# Substitutions in a minibinder against ribosomal protein uL24

The target was uL24 from Gammaproteobacteria, a protein of the large ribosomal subunit.

Target sequence: MNRIKKGDEVIIIAGKNKGNTGTVESVKDDRVVITGQNLVTKHIKGNPMTGETGGLIKKEAAIHTSNVMLVEDGKGVRVGFRDEAGKKVRFSKKSGATI

The starting design was a helical minibinder of 88 residues: SLRRRIRMLERRLRRLEAEDYMVSEIQERLEERAEAVQEELARGGGGKVKERLERLYEQGNYYYDMMEYLFDMISRVRRRLRRARAAQ

Backbone model:
Amino acid sequence: MNRIKKGDEVIIIAGKNKGNTGTVESVKDDRVVITGQNLVTKHIKGNPMTGETGGLIKKEAAIHTSNVMLVEDGKGVRVGFRDEAGKKVRFSKKSGATI
Amino acid sequence: SLRRRIRMLERRLRRLEAEDYMVSEIQERLEERAEAVQEELARGGGGKVKERLERLYEQGNYYYDMMEYLFDMISRVRRRLRRARAAQ
């Protein structure tokens, strides 16, 4: 059961983006991509061998899952897991509510 | 000792996180400079402006690649630290 899932609202708790919130776009291993957060630009050179044209790519760079928390009522909360009707669910350790 | 290993990993992690923060700031400033130079070029800047823009792009790419490297290194150190703490 994953602590952070696509679609979650999260807050960044460390680094230069600390304090920003956003919606999780993707999660893979330790990498969390948050829509509109941690944007970086990379210049891509063209490849005449393949006919590829270069350009500027601006996209969300990954943030470590350890550096994000789920948001509940505008605040980061810790997550627990419990059984409900034979199914494991996430819950907020602050409010006890199922997420 | 295992406790000494944990302290060494914690120190290494703090250094990597500080480097990641600094590299990210530099990359952002290079982006800001590149945006300003792009506007200058659009207003009729010559070849010297274009050369400056290309150098800023190359510098930005270097720091972008460093950010990716640091991400992977931080992930590795965090995994080692978790294992060492679990063995304690």

The site combined target strands, carrying R31, V40 to H43 and L56, with loops carrying K16, D30 and H64. The binder's first helix lay against target K16 and T41, and its second ran from target H43 to H64. All structures and outcomes here came from computational prediction, and none was measured in a laboratory.

Each mutant was compared with the template, the best design up to that point. Substitutions always refer to the binder.

## S24→M and Y64→F

This mutant came out far behind in the prediction. Binder S24 had rested against target K16, and binder Y64 against target V40 and K42. The mutant could not be placed reliably, and neither substitution could be blamed individually.

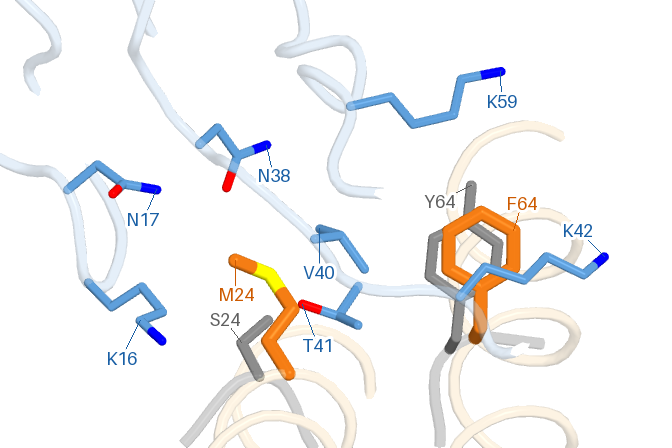
S24→M and Y64→F near target K16, V40 and K42, with old side chains gray, new ones orange and target residues blue. Only one of the repeated predictions is pictured each time, with dashes for its possible hydrogen bonds; only those that persist from model to model count as bonds in the text.

## R78→Y

R78→Y was predicted to be deleterious. The arginine had lain against target H64 and S66 and hydrogen-bonded to N67. Tyrosine, with no dependable binding geometry here, may have lacked the flexible reach this polar loop called for.

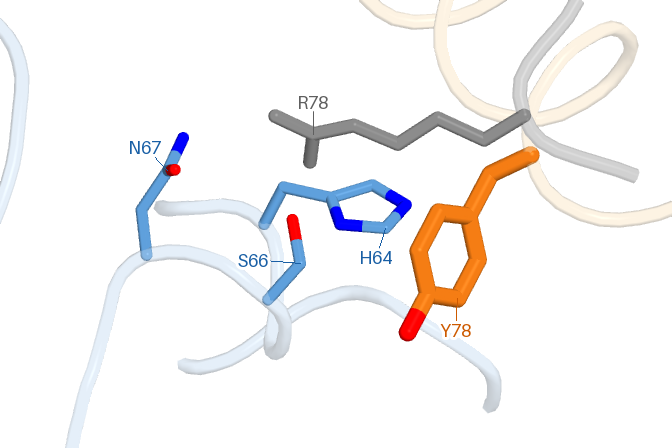
R78→Y beside target H64, S66 and N67.

## S75→V and R78→Y

Together these ranked far worse. Binder S75 had only grazed target D30 and H64. The placement was again uncertain, and the loss of the arginine, already costly alone, probably contributed.

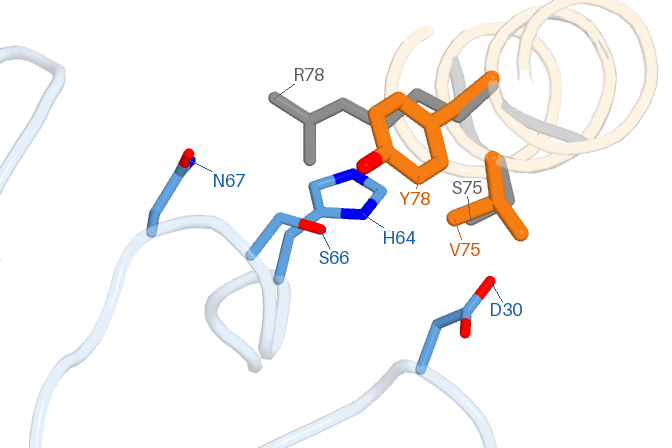
S75→V and R78→Y near target D30, H64 and N67, with the mutant overlaid on the earlier pose.

## E28→D

E28→D came out ahead in the prediction and became the template. Both acids formed a salt bridge with target K16, so the contacts did not explain the gain. Aspartate, one carbon shorter, may have had less flexibility to give up on binding.

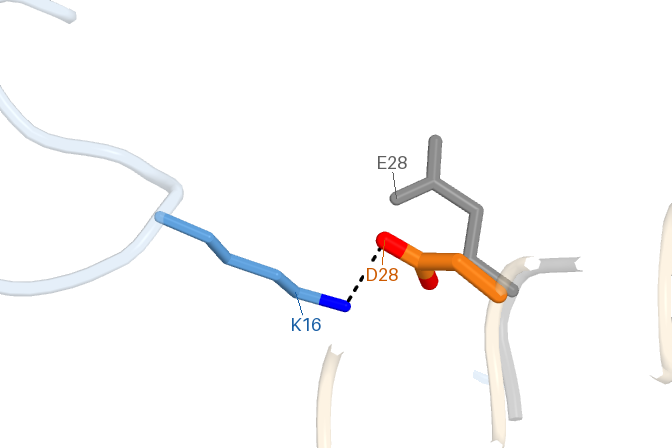
E28→D beside target K16.

## S24→E and D28→W

The pair was predicted to be strongly deleterious, and no trustworthy complex emerged. Binder S24 had hydrogen-bonded to target K16, and binder D28 had paired with its charge. The new glutamate apparently could not make up for replacing that aspartate with a bulky, uncharged ring.

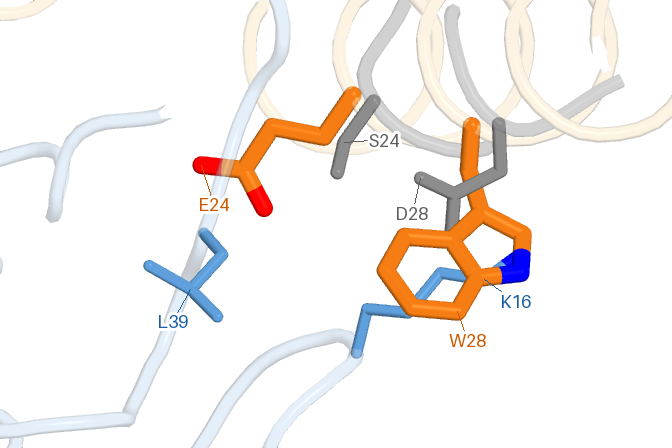
S24→E and D28→W near target K16 and L39.

## Y64→Q and R78→S

This mutant ranked far worse, with its position unresolved. In the template, binder Y64 covered target V40 and K42 and hydrogen-bonded to K59, while binder R78 bonded to target H64 and N67. The smaller side chains plausibly weakened both patches at once.

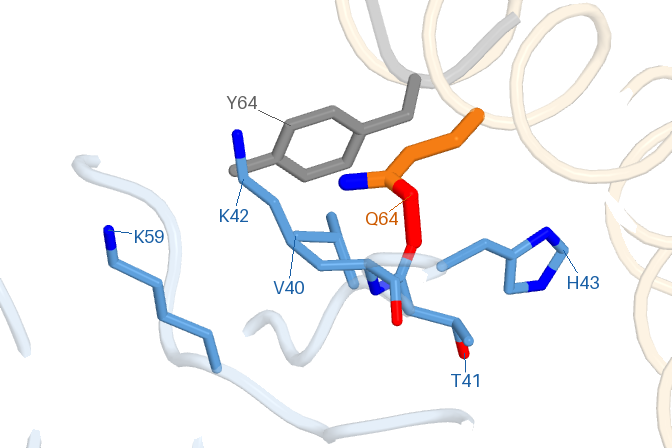
Y64→Q near target V40, K42 and K59.

## F71→E and D72→V

These came out behind in the prediction. Binder F71 had spread over target D30, R31 and A62 to H64, whereas glutamate formed salt bridges with target R31 and K59. Valine gave up the bridge from binder D72 to target R31, and other bridges disappeared too. The new charge pairs seemed insufficient to offset these losses.

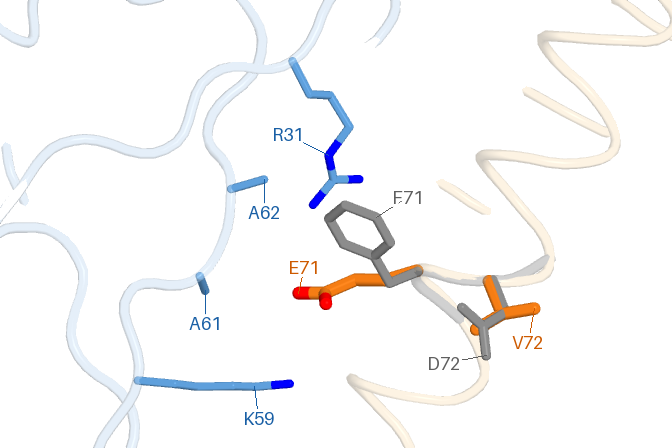
F71→E and D72→V near target R31 and K59, with the old binder overlaid on the new pose.

## F71→I

On this template, F71→I was predicted to be strongly deleterious, leaving no credible docking. Isoleucine kept the hydrophobic character, but the interface at this stage may have depended on the ring's broad coverage of target R31 and A62 to H64.

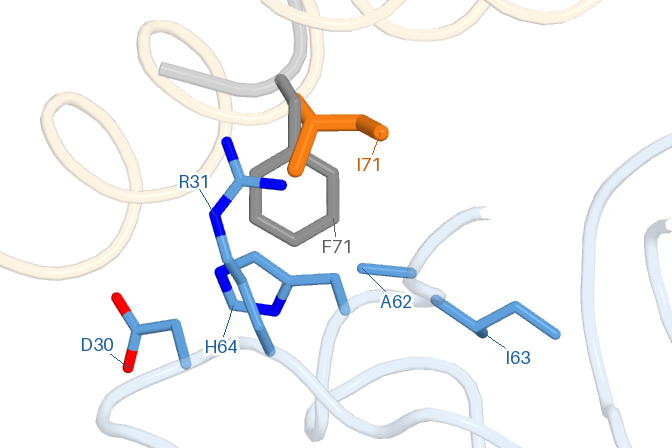
F71→I near target R31, A62 and H64, with the mutant overlaid on the earlier pose.

## E54→T

E54→T ranked worse. The glutamate had merely brushed target H43, and threonine made no lasting contact. So small a change in contacts left the result unexplained.

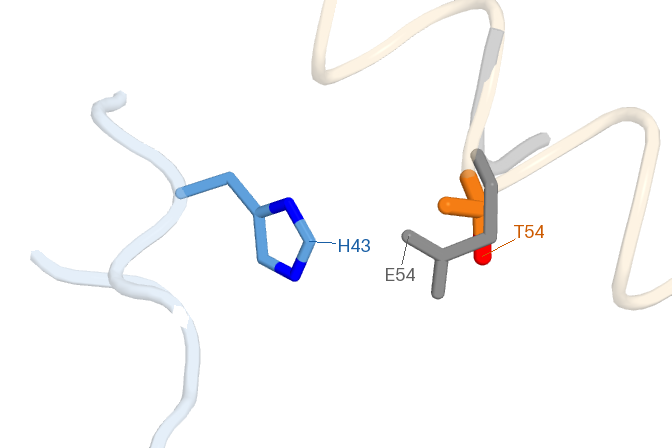
E54→T near target H43.

## Y57→Q and F71→L

This combination fell far behind in the prediction and had no well-defined pose. Binder Y57 had lain on target H43 and L56, well along the helix from binder F71. Removing both rings probably cost too much packing, though their shares could not be separated.

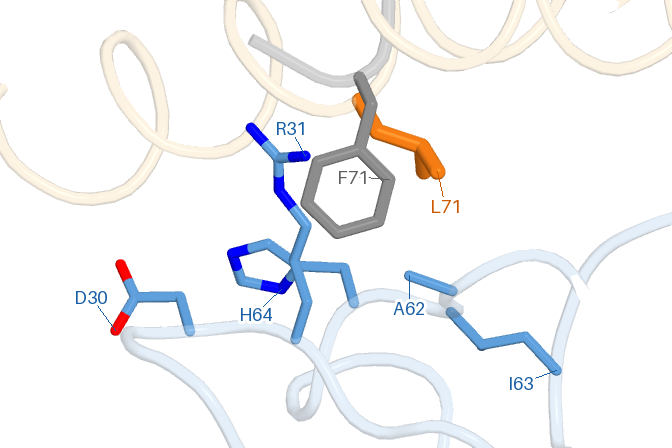
F71→L near target R31, A62 and H64.

## Y57→F and S75→E

The mutant ranked far worse, and its arrangement on the target was uncertain. Phenylalanine kept the ring that had met target H43 and L56 but lacked the hydroxyl. Binder S75 had touched target D30, so glutamate there may have met charge repulsion.

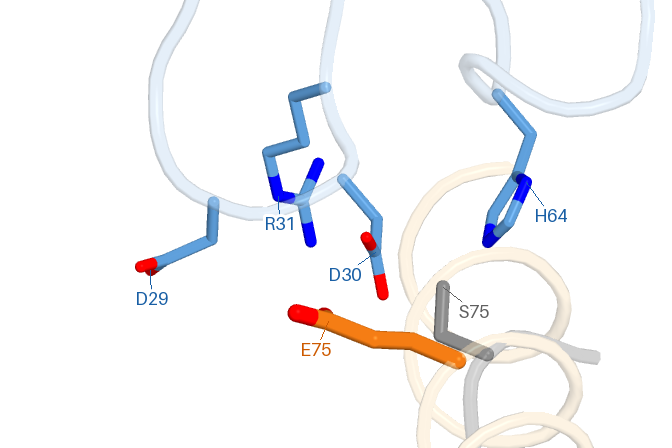
S75→E near target D29, D30 and R31.

## S24→Y and Q27→S

These were predicted to be deleterious. Tyrosine still touched target K16 but lost the serine's hydrogen bond. Binder Q27 had contacted target V40 and bonded to the backbone of T41, and serine, presumably too short, did neither. Salt bridges to target K42 and K45 also vanished.

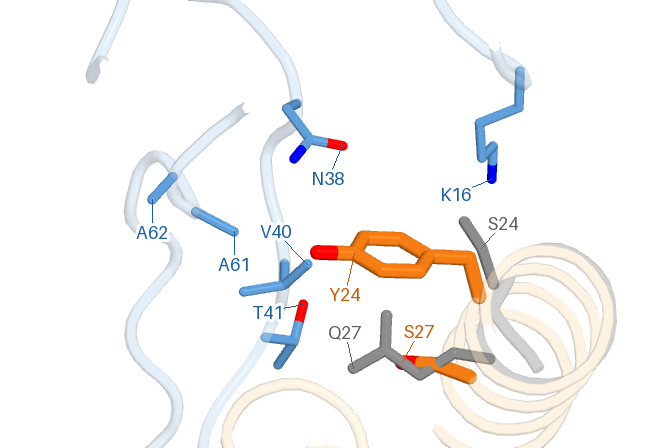
S24→Y and Q27→S near target K16, V40 and T41.

## E31→V and S75→V

The two valines ranked better and were carried forward. Binder V31 stayed against target T41 without the glutamate's backbone hydrogen bond, and position 75 shifted its contact from target D30 to R31. Binder E25 gained a salt bridge to target K16, while binder E68 lost its own to target R31. Compact nonpolar groups may have suited the threonine's methyl and the arginine's carbon chain, but neither valine was tested alone.

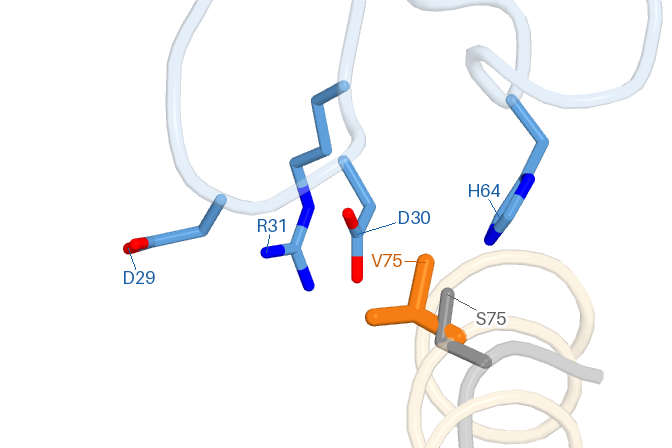
S75→V near target D30 and R31.

## S24→M and G60→V

This mutant came out far ahead in the prediction and became the template. Methionine lay against target K16 without the serine's hydrogen bonds. Binder G60 had made no stable contact, whereas valine reached target T41, perhaps filling a gap. Binder Q27 also settled against that threonine, although binder D65 lost its bridge to target K42.

Credit belonged to the pair. The result did suggest that Y64→F had been the liability when S24→M first appeared, though the template had changed since.

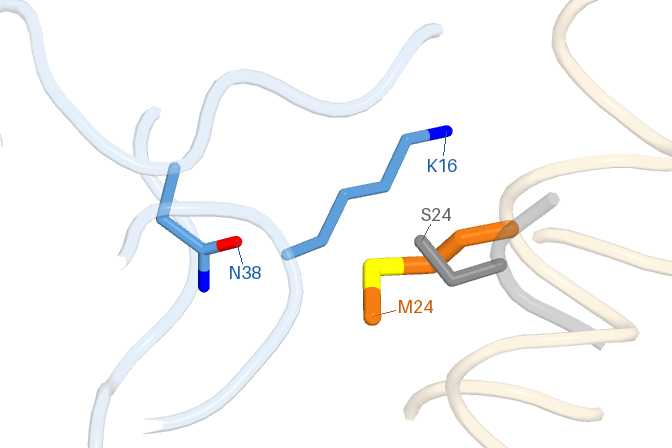
S24→M beside target K16 and N38.

## V75→Q and R82→N

The pair was predicted to be strongly deleterious. Glutamine traded the valine's contact with target R31 for a hydrogen bond to the backbone of target D29. Asparagine lost the salt bridge from binder R82 to target D30. The new bond was apparently a poor exchange for packing and charge pairing.

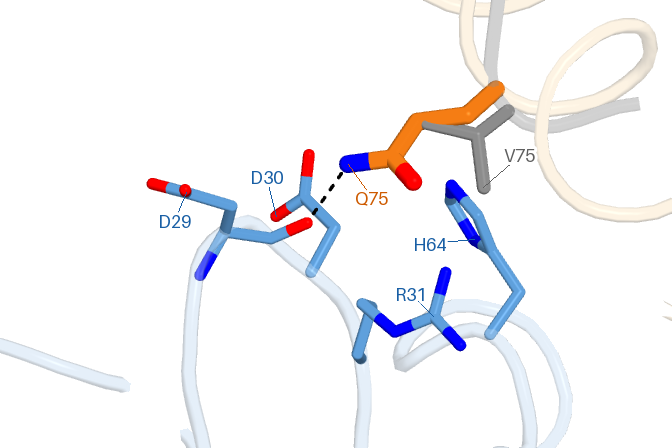
V75→Q near target D29, D30 and R31.

## M24→W and Y64→D

These ranked far worse, and the binder could not be positioned with confidence. Tryptophan may have crowded target K16, where methionine had fitted. Aspartate, though opposite in charge to target K42, offered little nonpolar surface to replace the tyrosine against that lysine and V40.

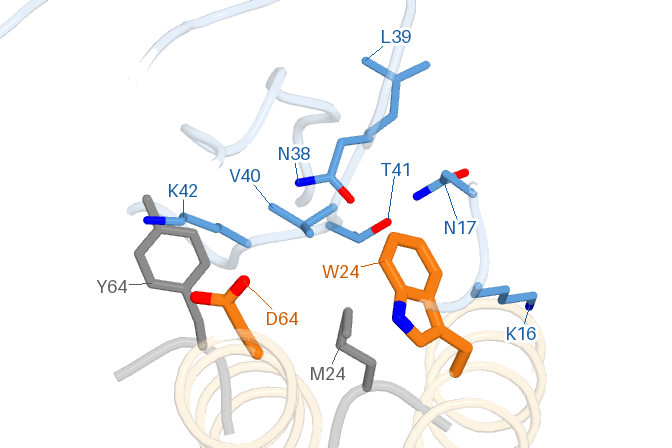
M24→W and Y64→D near target K16, V40 and K42.

## F71→I on the later template

This time F71→I was predicted to be roughly neutral, and the template kept its phenylalanine. Isoleucine held target A62, I63 and H64 but no longer reached R31, while binder I74 gained contact with target H64. The intervening substitutions may have made the interface less dependent on the ring, a reminder that a substitution's effect depends on its background.

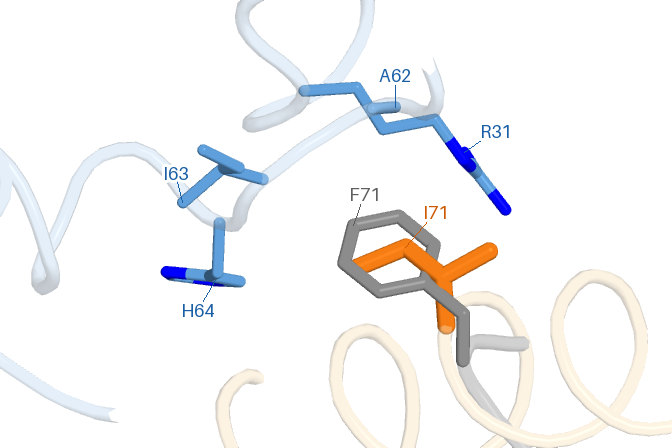
F71→I near target R31, A62, I63 and H64.

## What the predictions favored

The best design carried S24→M, E28→D, E31→V, G60→V and S75→V. It ranked far better than the start, with a confidently predicted interface.

Final sequence: SLRRRIRMLERRLRRLEAEDYMVMEIQDRLVERAEAVQEELARGGGGKVKERLERLYEQVNYYYDMMEYLFDMIVRVRRRLRRARAAQ

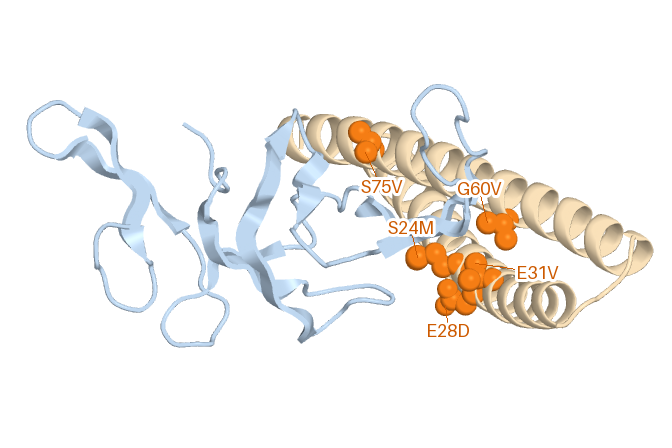
The final complex, with the target pale blue, the binder pale orange and side chains that differ from the start as orange spheres.

Around target K16, the predictions favored a short acid at binder position 28, with methionine at 24 alongside it. Around target T41, they favored valines at binder positions 31 and 60 and a glutamine at 27 that reached the backbone. Valine at binder position 75 suited target R31. All these preferences except the aspartate rested on paired substitutions.

Along the second helix, the favored design kept Y57 against target H43 and L56, Y64 against target V40 and K42, and F71 against target A62 to H64, where isoleucine was tolerated only on the later template. Binder D72 paired with target R31, binder R78 met the loop at target H64, and binder R82 paired with target D30.

The predictions argued against replacing those tyrosines or arginines, placing large rings beside target K16, or putting glutamate or glutamine at binder position 75, although most of these changes also came in pairs. Overall, they favored close nonpolar packing flanked by complementary charges, and disfavored trading that packing for new polar contacts.